The target is a DUF4326 domain-containing protein. Its binding site combines strands bearing nonpolar and aromatic side chains with loops that present lysines, an arginine, a proline and a tryptophan.

Target sequence: MPKVLNKKHDTIPLGEAVYIGRPTVYGNPFIIGQHGDRDEVIRKYAEYLIQNPDLMKQVRSELRGKDLVCWCAPEPCHGDVLLYYANFEEY

Starting minibinder, 92 residues: NYLTYKGISPEGMKEIKKAMKNNELKFIEAMISKKDAKEVIKDAKKYGFKYVMFEEDIEHGLYIDTYESKKLMVMIFYDKKDKEWWAIVQKA

The predicted pose of the binder on its target:
Amino acid sequence: MPKVLNKKHDTIPLGEAVYIGRPTVYGNPFIIGQHGDRDEVIRKYAEYLIQNPDLMKQVRSELRGKDLVCWCAPEPCHGDVLLYYANFEEY
Amino acid sequence: NYLTYKGISPEGMKEIKKAMKNNELKFIEAMISKKDAKEVIKDAKKYGFKYVMFEEDIEHGLYIDTYESKKLMVMIFYDKKDKEWWAIVQKA
């Protein structure tokens, strides 16, 4: 199962991995405290991703089946949104 | 192939330098020393990587320098909170 990994975590990846933090195109442009609390920032990221079809296409093609590396886990973050759209959303 | 080095080690730097020299598609994350961070920057220039940007990630307390070739993105992080240097090499 693909996971969101903290870059300082001891978890050994089972497959491929991608770093999804800044400054990558997957980085969350919304800042906790400035754009809302943690839950609001994550919700805004989901809306941003939905409204950005080219990025969503890249998420689905490039991140499917890969572990996502960030600085935020185990705290909820934009990685959870990316993981969902890359692996679990069905059409 | 993931390569993860959670402490400063010669093996982590050896793999980073090898990937950069050979422009080899890999994912590497490694804790590095300040001296190693300078060496990564020196190698980036030596092997023709383009400087992309400096960015501060205020939420995570990070300074980030990024270099790219056509195949690889090389990111150098300084974690201000823990006073640690990290490097990530991945597909551009």

Every structure and binding effect described here is a computational prediction, with no experimental measurement behind it.

In the starting model, the binder's strands lie across target Tyr19, Pro23 and Trp71, while its acidic side chains pair with target Lys8 and Arg22. Each mutant is made from, and compared with, the best design so far, called the parent.

### Mutant 1: M31K

The M31K swap makes no real difference in the prediction. Binder position 31, on the first strand, has no lasting contact with the target as either methionine or lysine, so the added charge has no evident partner there. The parent stays.

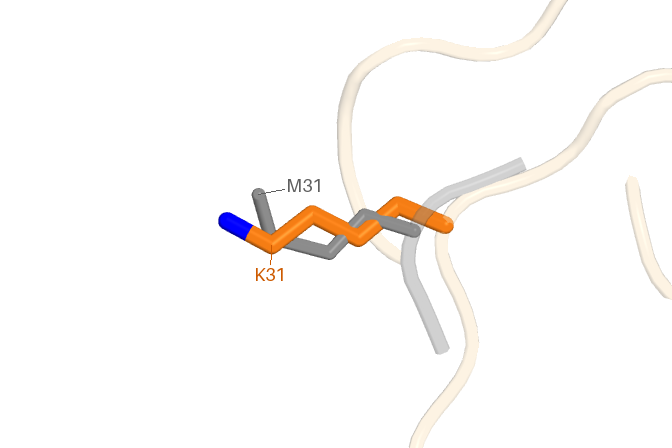
M31K, with no target residue near enough to draw; close-ups show the old side chain in gray, the new one in orange and target residues in blue. Here and below, any dashes link polar atoms that lie close in one sampled model; only those that persist from model to model count as bonds in the text.

### Mutant 2: Y2K, T4I, F27A, E29M

Together, Y2K, T4I, F27A and E29M are favored by the calculation. On the binder's first strand, Glu29 only grazes target Lys7 and Val69, whereas Met29 rests against target Val18, Tyr19 and Val69. A flexible nonpolar chain plausibly suits that patch better than a carboxylate, which is costly to remove from water.

In the binder's loops, Ile4 gains light contact with target Lys7 and Ile12. Lys2 gives up the tyrosine's packing and its hydrogen bond to the target Gly15 backbone, and Ala27 loses most of the phenylalanine's contacts. No single swap can take the credit, and all four pass into the new parent.

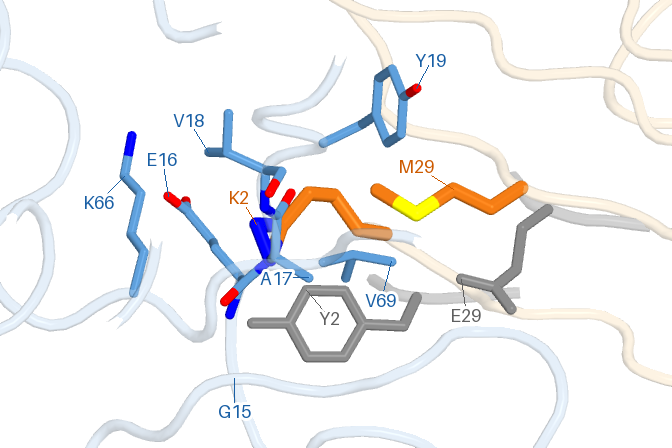
Y2K and E29M, with target residues including Gly15, Val18, Tyr19 and Val69.

### Mutant 3: A27Y, E59I, E84W, I88K

The mutant with A27Y, E59I, E84W and I88K comes out far behind in the prediction. It has no reliably modelled pose, so its contacts are unknown. In the parent, Ile88 on the fifth strand lies against target Tyr19, and a charge may be unwelcome there. The other swaps alter binder residues near target Ala17, Ile32 and Lys8 and could also contribute. None is kept.

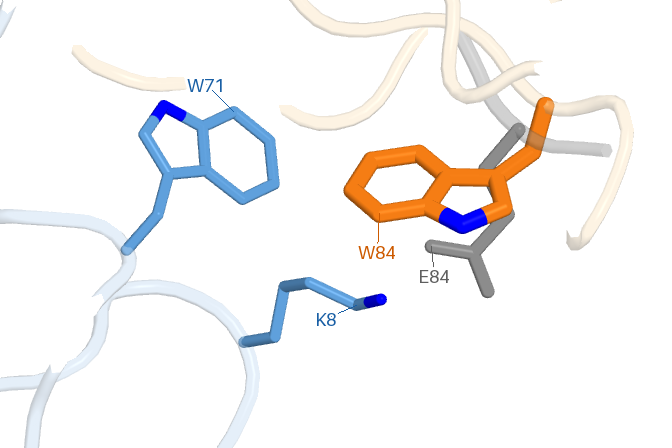
E84W laid onto the parent's pose, beside target Lys8 and Trp71.

### Mutant 4: K2R, D82S, E84R, I88Y

Combining K2R, D82S, E84R and I88Y is computed to be highly unfavorable. Again the binder cannot be placed with confidence. Judging from the parent, losing binder Asp82 removes a salt bridge to target Lys8, Arg84 brings a like charge near that lysine, and Tyr88 may crowd target Tyr19. The parent is retained.

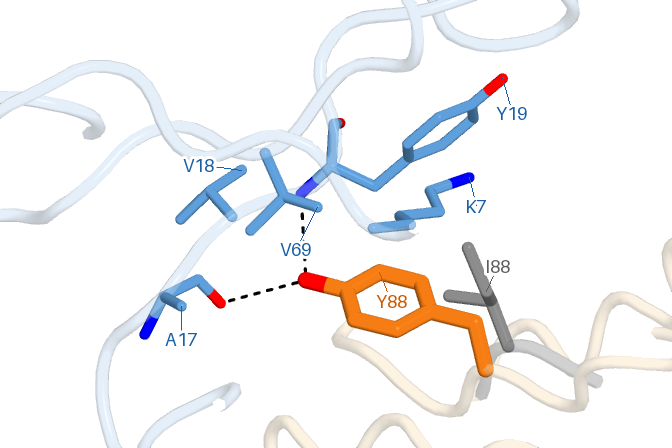
I88Y with target Lys7, Ala17, Val18, Tyr19 and Val69.

### Mutant 5: D79L

D79L comes out level with the parent in the prediction. Asp79, on the binder's fourth strand, only brushes target Trp71, while leucine packs against both Trp71 and Lys8. Binder His60 also reaches target Cys72. The extra packing may merely offset losing a negative charge near the target's lysines, and the swap is not kept.

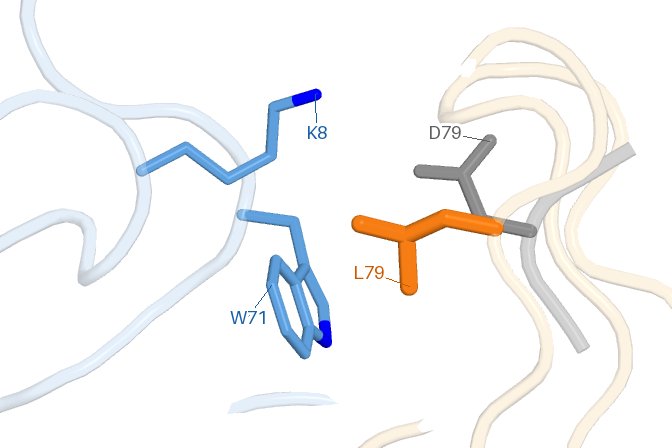
D79L beside target Lys8 and Trp71.

### Mutant 6: M53G

The calculation neither favors nor disfavors M53G. Met53, on the binder's second strand, makes glancing contact with target Pro23. Glycine makes none, but binder Ile64 and Met73 now settle against that proline, perhaps compensating. The parent keeps Met53.

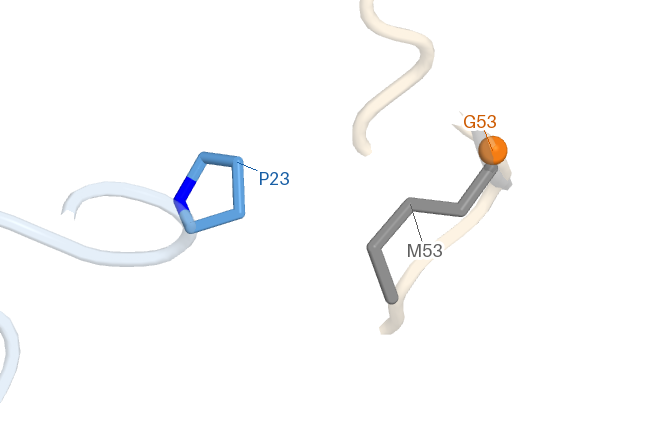
M53G near target Pro23.

### Mutant 7: A27F

A27F, which restores the starting residue, gives a better predicted binder. From its binder loop, alanine scarcely reaches target Ala17, whereas phenylalanine covers Ala17, Val18, Tyr19 and Val69. Burying this largely nonpolar patch appears to outweigh the loss of the salt bridge between binder Asp82 and target Lys8. This mutant becomes the parent, and it shows that a favored group of swaps can include one worth reversing.

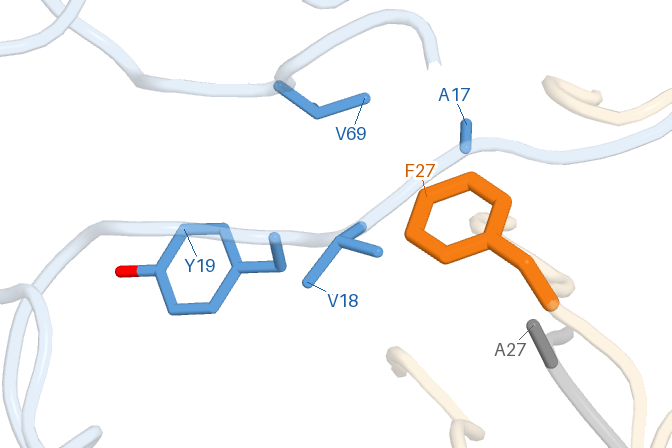
A27F with target Ala17, Val18, Tyr19 and Val69.

### Mutant 8: K6N

K6N is disfavored by the calculation. Binder Lys6, in a loop, lies along target Lys7 and Lys8 and hydrogen-bonds to the Lys8 backbone. The shorter asparagine holds none of these contacts, and binder Asp82 loses its salt bridge to target Lys7. New bridges from binder Glu59 and Asp79 to target Arg38 and Lys8 apparently do not make up the difference. Lys6 stays.

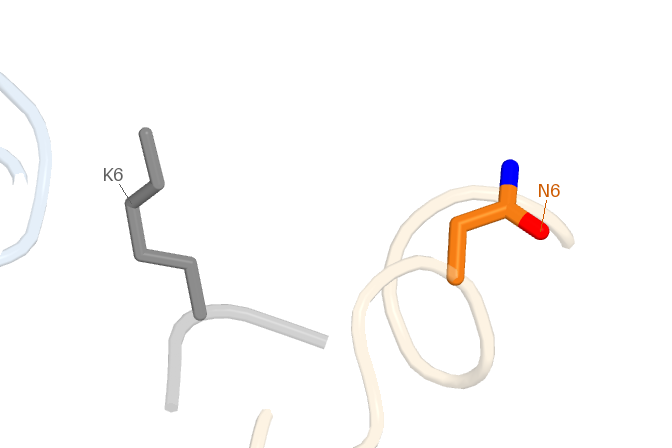
K6N with the old binder laid onto the new pose and no target residue near enough to draw.

### Mutant 9: F27W

With F27W, the design is a much poorer predicted binder. Tryptophan still meets target Ala17 and Val18 but loses Tyr19 and Val69. Binder Met29 and Ile64 also come away from target Trp71 and Arg22, respectively. The larger double ring probably cannot sit where the phenyl ring does and disturbs the wider fit. The parent keeps Phe27.

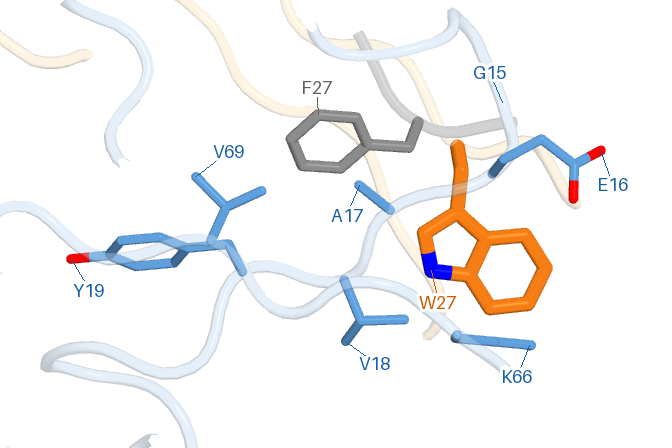
F27W, with target residues including Ala17, Val18, Tyr19 and Val69.

### Mutant 10: M53I

M53I is computed to be about neutral. The branched isoleucine sits more closely against target Pro23 than methionine does, yet closer packing at this spot brings no predicted benefit. The parent is unchanged.

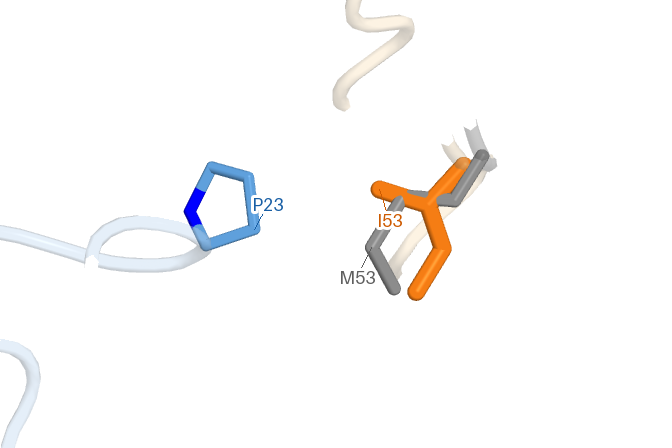
M53I beside target Pro23.

### Mutant 11: K6N, G12V, F49Y, F77D

The calculation strongly disfavors K6N, G12V, F49Y and F77D together. Phe77, on the binder's fourth strand, touches both target Tyr19 and Trp71. Aspartate keeps only Trp71 and puts a charge in aromatic surroundings, a likely cost. Binder Asn6 hydrogen-bonds to the target Lys7 backbone but lacks the lysine's packing, and K6N is already disfavored alone. Binder positions 12 and 49 make no stable target contact before or after. All four swaps are dropped.

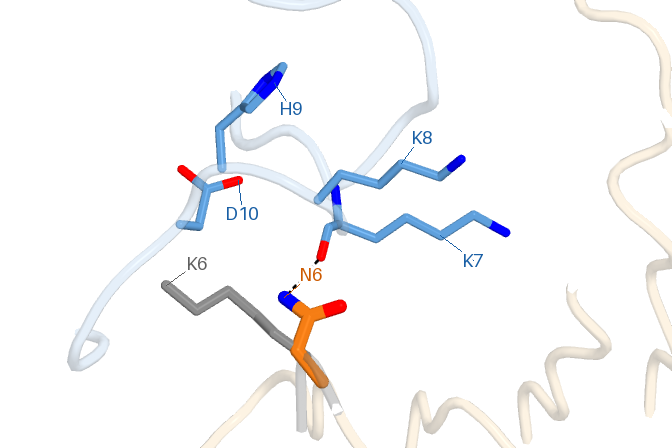
K6N with target Lys7, Lys8, His9 and Asp10.

### Mutant 12: Q90Y

Q90Y falls far behind in the prediction. On the binder's fifth strand, Gln90 both packs against target Tyr19 and hydrogen-bonds to its backbone. Tyrosine trades these for contacts with target Val18 and Thr24, while binder Phe27 loses Val18. The glutamine amide seems to supply a well-placed bond that a bulky ring cannot reproduce. Gln90 remains.

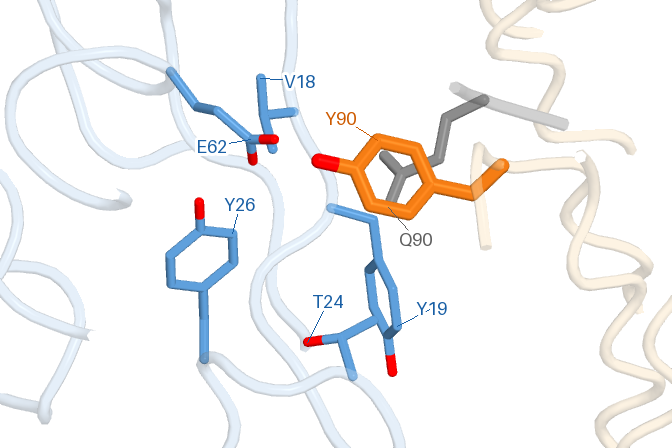
Q90Y with target Val18, Tyr19, Thr24, Tyr26 and Glu62.

### Mutant 13: K2Y, I4T, F27Y, E55I

The set K2Y, I4T, F27Y and E55I yields a far poorer predicted binder. On the binder's second strand, Ile55 packs against target Arg22 and Pro23 but cannot form the glutamate's salt bridge to Arg22. Binder Tyr27 gains a backbone hydrogen bond with target Gly15 and keeps Val18, but leaves Ala17, Tyr19 and Val69, perhaps because its hydroxyl fits that patch poorly. Binder positions 2 and 4 touch the target only lightly either way. The costs cannot be separated, and the parent stands.

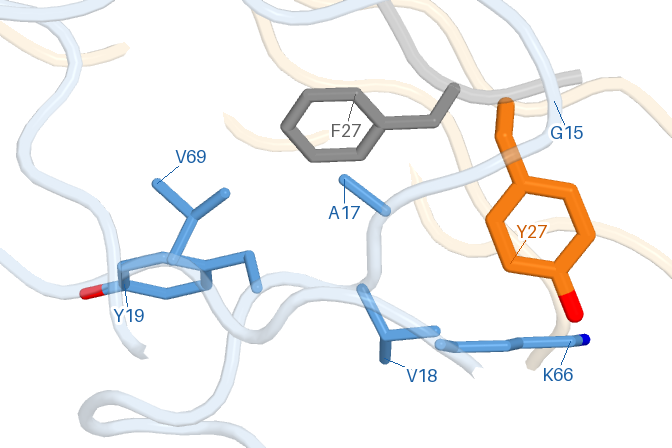
F27Y, with target residues including Gly15, Ala17, Val18, Tyr19 and Val69.

### Mutant 14: H60W

H60W leaves the prediction essentially unchanged. Binder His60, in a loop, already leans on target Trp71. Tryptophan keeps that contact and adds target Cys72, but binder Ile64 loses target Arg22, so gain and loss may cancel. The swap is not carried forward.

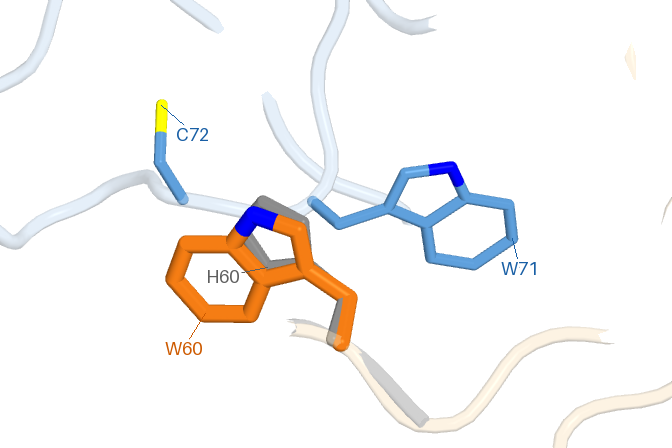
H60W beside target Trp71 and Cys72.

### Mutant 15: K6N, F27V, D36E, F77Y

As a group, K6N, F27V, D36E and F77Y are computed to be very unfavorable. Binder Tyr77 preserves the aromatic packing and adds hydrogen bonds to target Tyr19 and the Arg22 backbone. However, binder Val27 only skims target Ala17, and Asn6 hardly reaches target Lys7 and Asp10. Position 36, on the binder's second helix, stays clear of the target. The shortened side chains at 6 and 27 are the likeliest causes, leaving the value of Tyr77 alone unknown. The parent is kept.

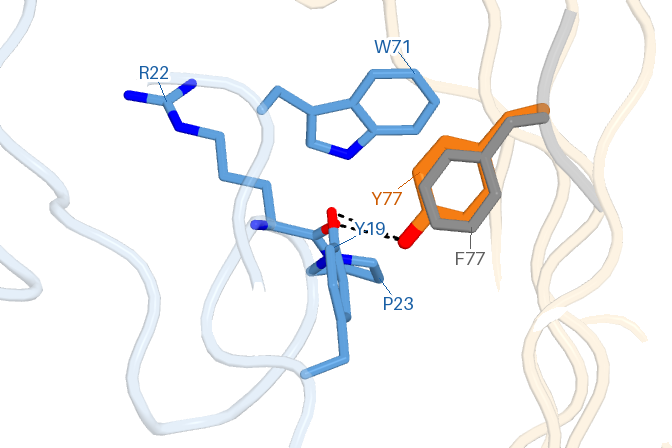
F77Y with target Tyr19, Arg22, Pro23 and Trp71.

### Mutant 16: M53G

M53G, now made in the parent carrying Phe27, comes out ahead in the prediction. As before, glycine gives up a faint contact with target Pro23. This time the gains appear at the binder's N-terminus, where Lys2, Leu3 and Ile4 pack against target Asp10, Ile12 and His9, respectively. The binder may settle differently, but the local contacts do not explain why a swap that is neutral in the earlier parent helps here. This mutant becomes the parent.

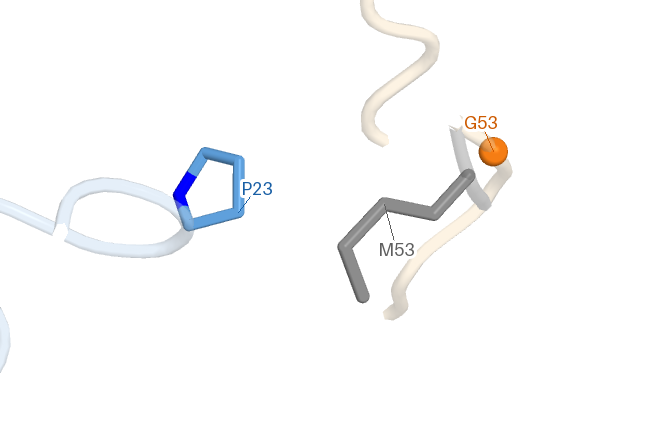
M53G in the Phe27 parent, near target Pro23.

### Mutant 17: M29F

M29F makes a poorer predicted binder. In this parent, Met29 lies against target Lys7 and Trp71. Phenylalanine keeps both and adds target Val69, but binder Lys2, Leu3 and Ile4 lose their packing on target Asp10, Ile12 and Lys7. The rigid ring may gain its local contact at the expense of the binder's N-terminal loop. Met29 is retained.

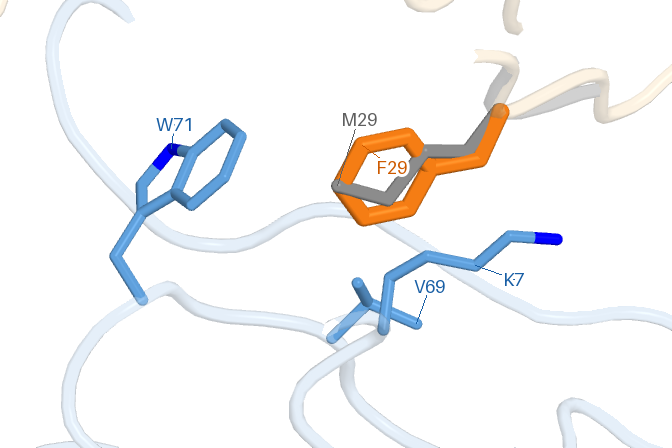
M29F with target Lys7, Val69 and Trp71.

### Mutant 18: L3P, K6L, E55L, F77W

The combination of L3P, K6L, E55L and F77W is heavily disfavored by the calculation. Binder Pro3 loses target Ile12, and Leu6 exchanges the lysine's backbone hydrogen bond and packing for contact with target Thr11. Binder Leu55 forfeits the salt bridge to target Arg22, although Asp57 and Glu59 now pair with that arginine. Binder Trp77 holds target Tyr19 and Trp71 and adds Lys7. A loosened N-terminal loop may be much of the cost, but no swap is isolated, and none is kept.

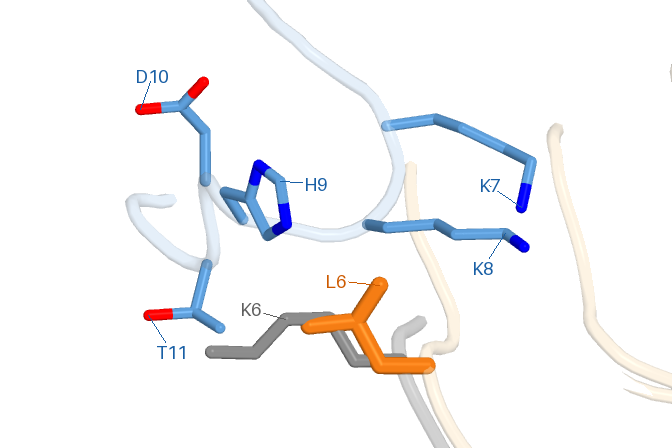
K6L with target Lys7, Lys8, His9, Asp10 and Thr11.

### The best design and what the target wants

Mutant 16 is the best of the series, a far better predicted binder than the start, with a confidently modelled interface. It carries Y2K, T4I, E29M and M53G.

Final sequence: NKLIYKGISPEGMKEIKKAMKNNELKFIMAMISKKDAKEVIKDAKKYGFKYVGFEEDIEHGLYIDTYESKKLMVMIFYDKKDKEWWAIVQKA

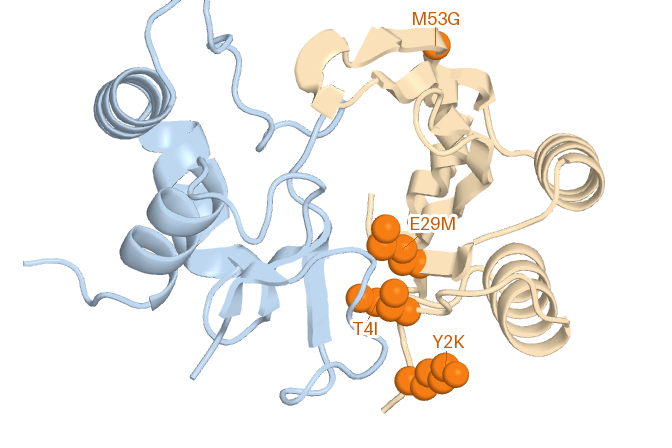
The whole final complex, with the target in pale blue, the binder in pale orange and side chains that differ from the start as orange spheres.

The predictions favor a nonpolar center with closely matched side chain sizes. At binder position 27, phenylalanine covers target Ala17, Val18, Tyr19 and Val69 and is preferred to both alanine and tryptophan. At 29, flexible methionine is preferred to phenylalanine. Binder Phe77 and Ile88 extend the packing on target Tyr19, though the case for an aromatic and an aliphatic residue there rests on contacts and combined swaps.

Around this center, the predictions favor long polar side chains that reach the target backbone: binder Lys6 to target Lys8, and binder Gln90 to target Tyr19. The best model also pairs binder Glu55 with target Arg22, gathers binder Asp79, Asp82 and Glu84 around target Lys7, and sets nonpolar binder Leu3 and Ile4 against target Ile12. Binder position 53 needs no side chain.

The calculations argue against shortening binder Lys6 to asparagine, against bulkier residues at 27, 29 and 90 and, less directly, against charges at 77 or 88 or losing the acid at 55. Extra packing at binder positions 53, 60 or 79 brings no predicted gain, so a new contact is best judged alongside what happens across the rest of the interface.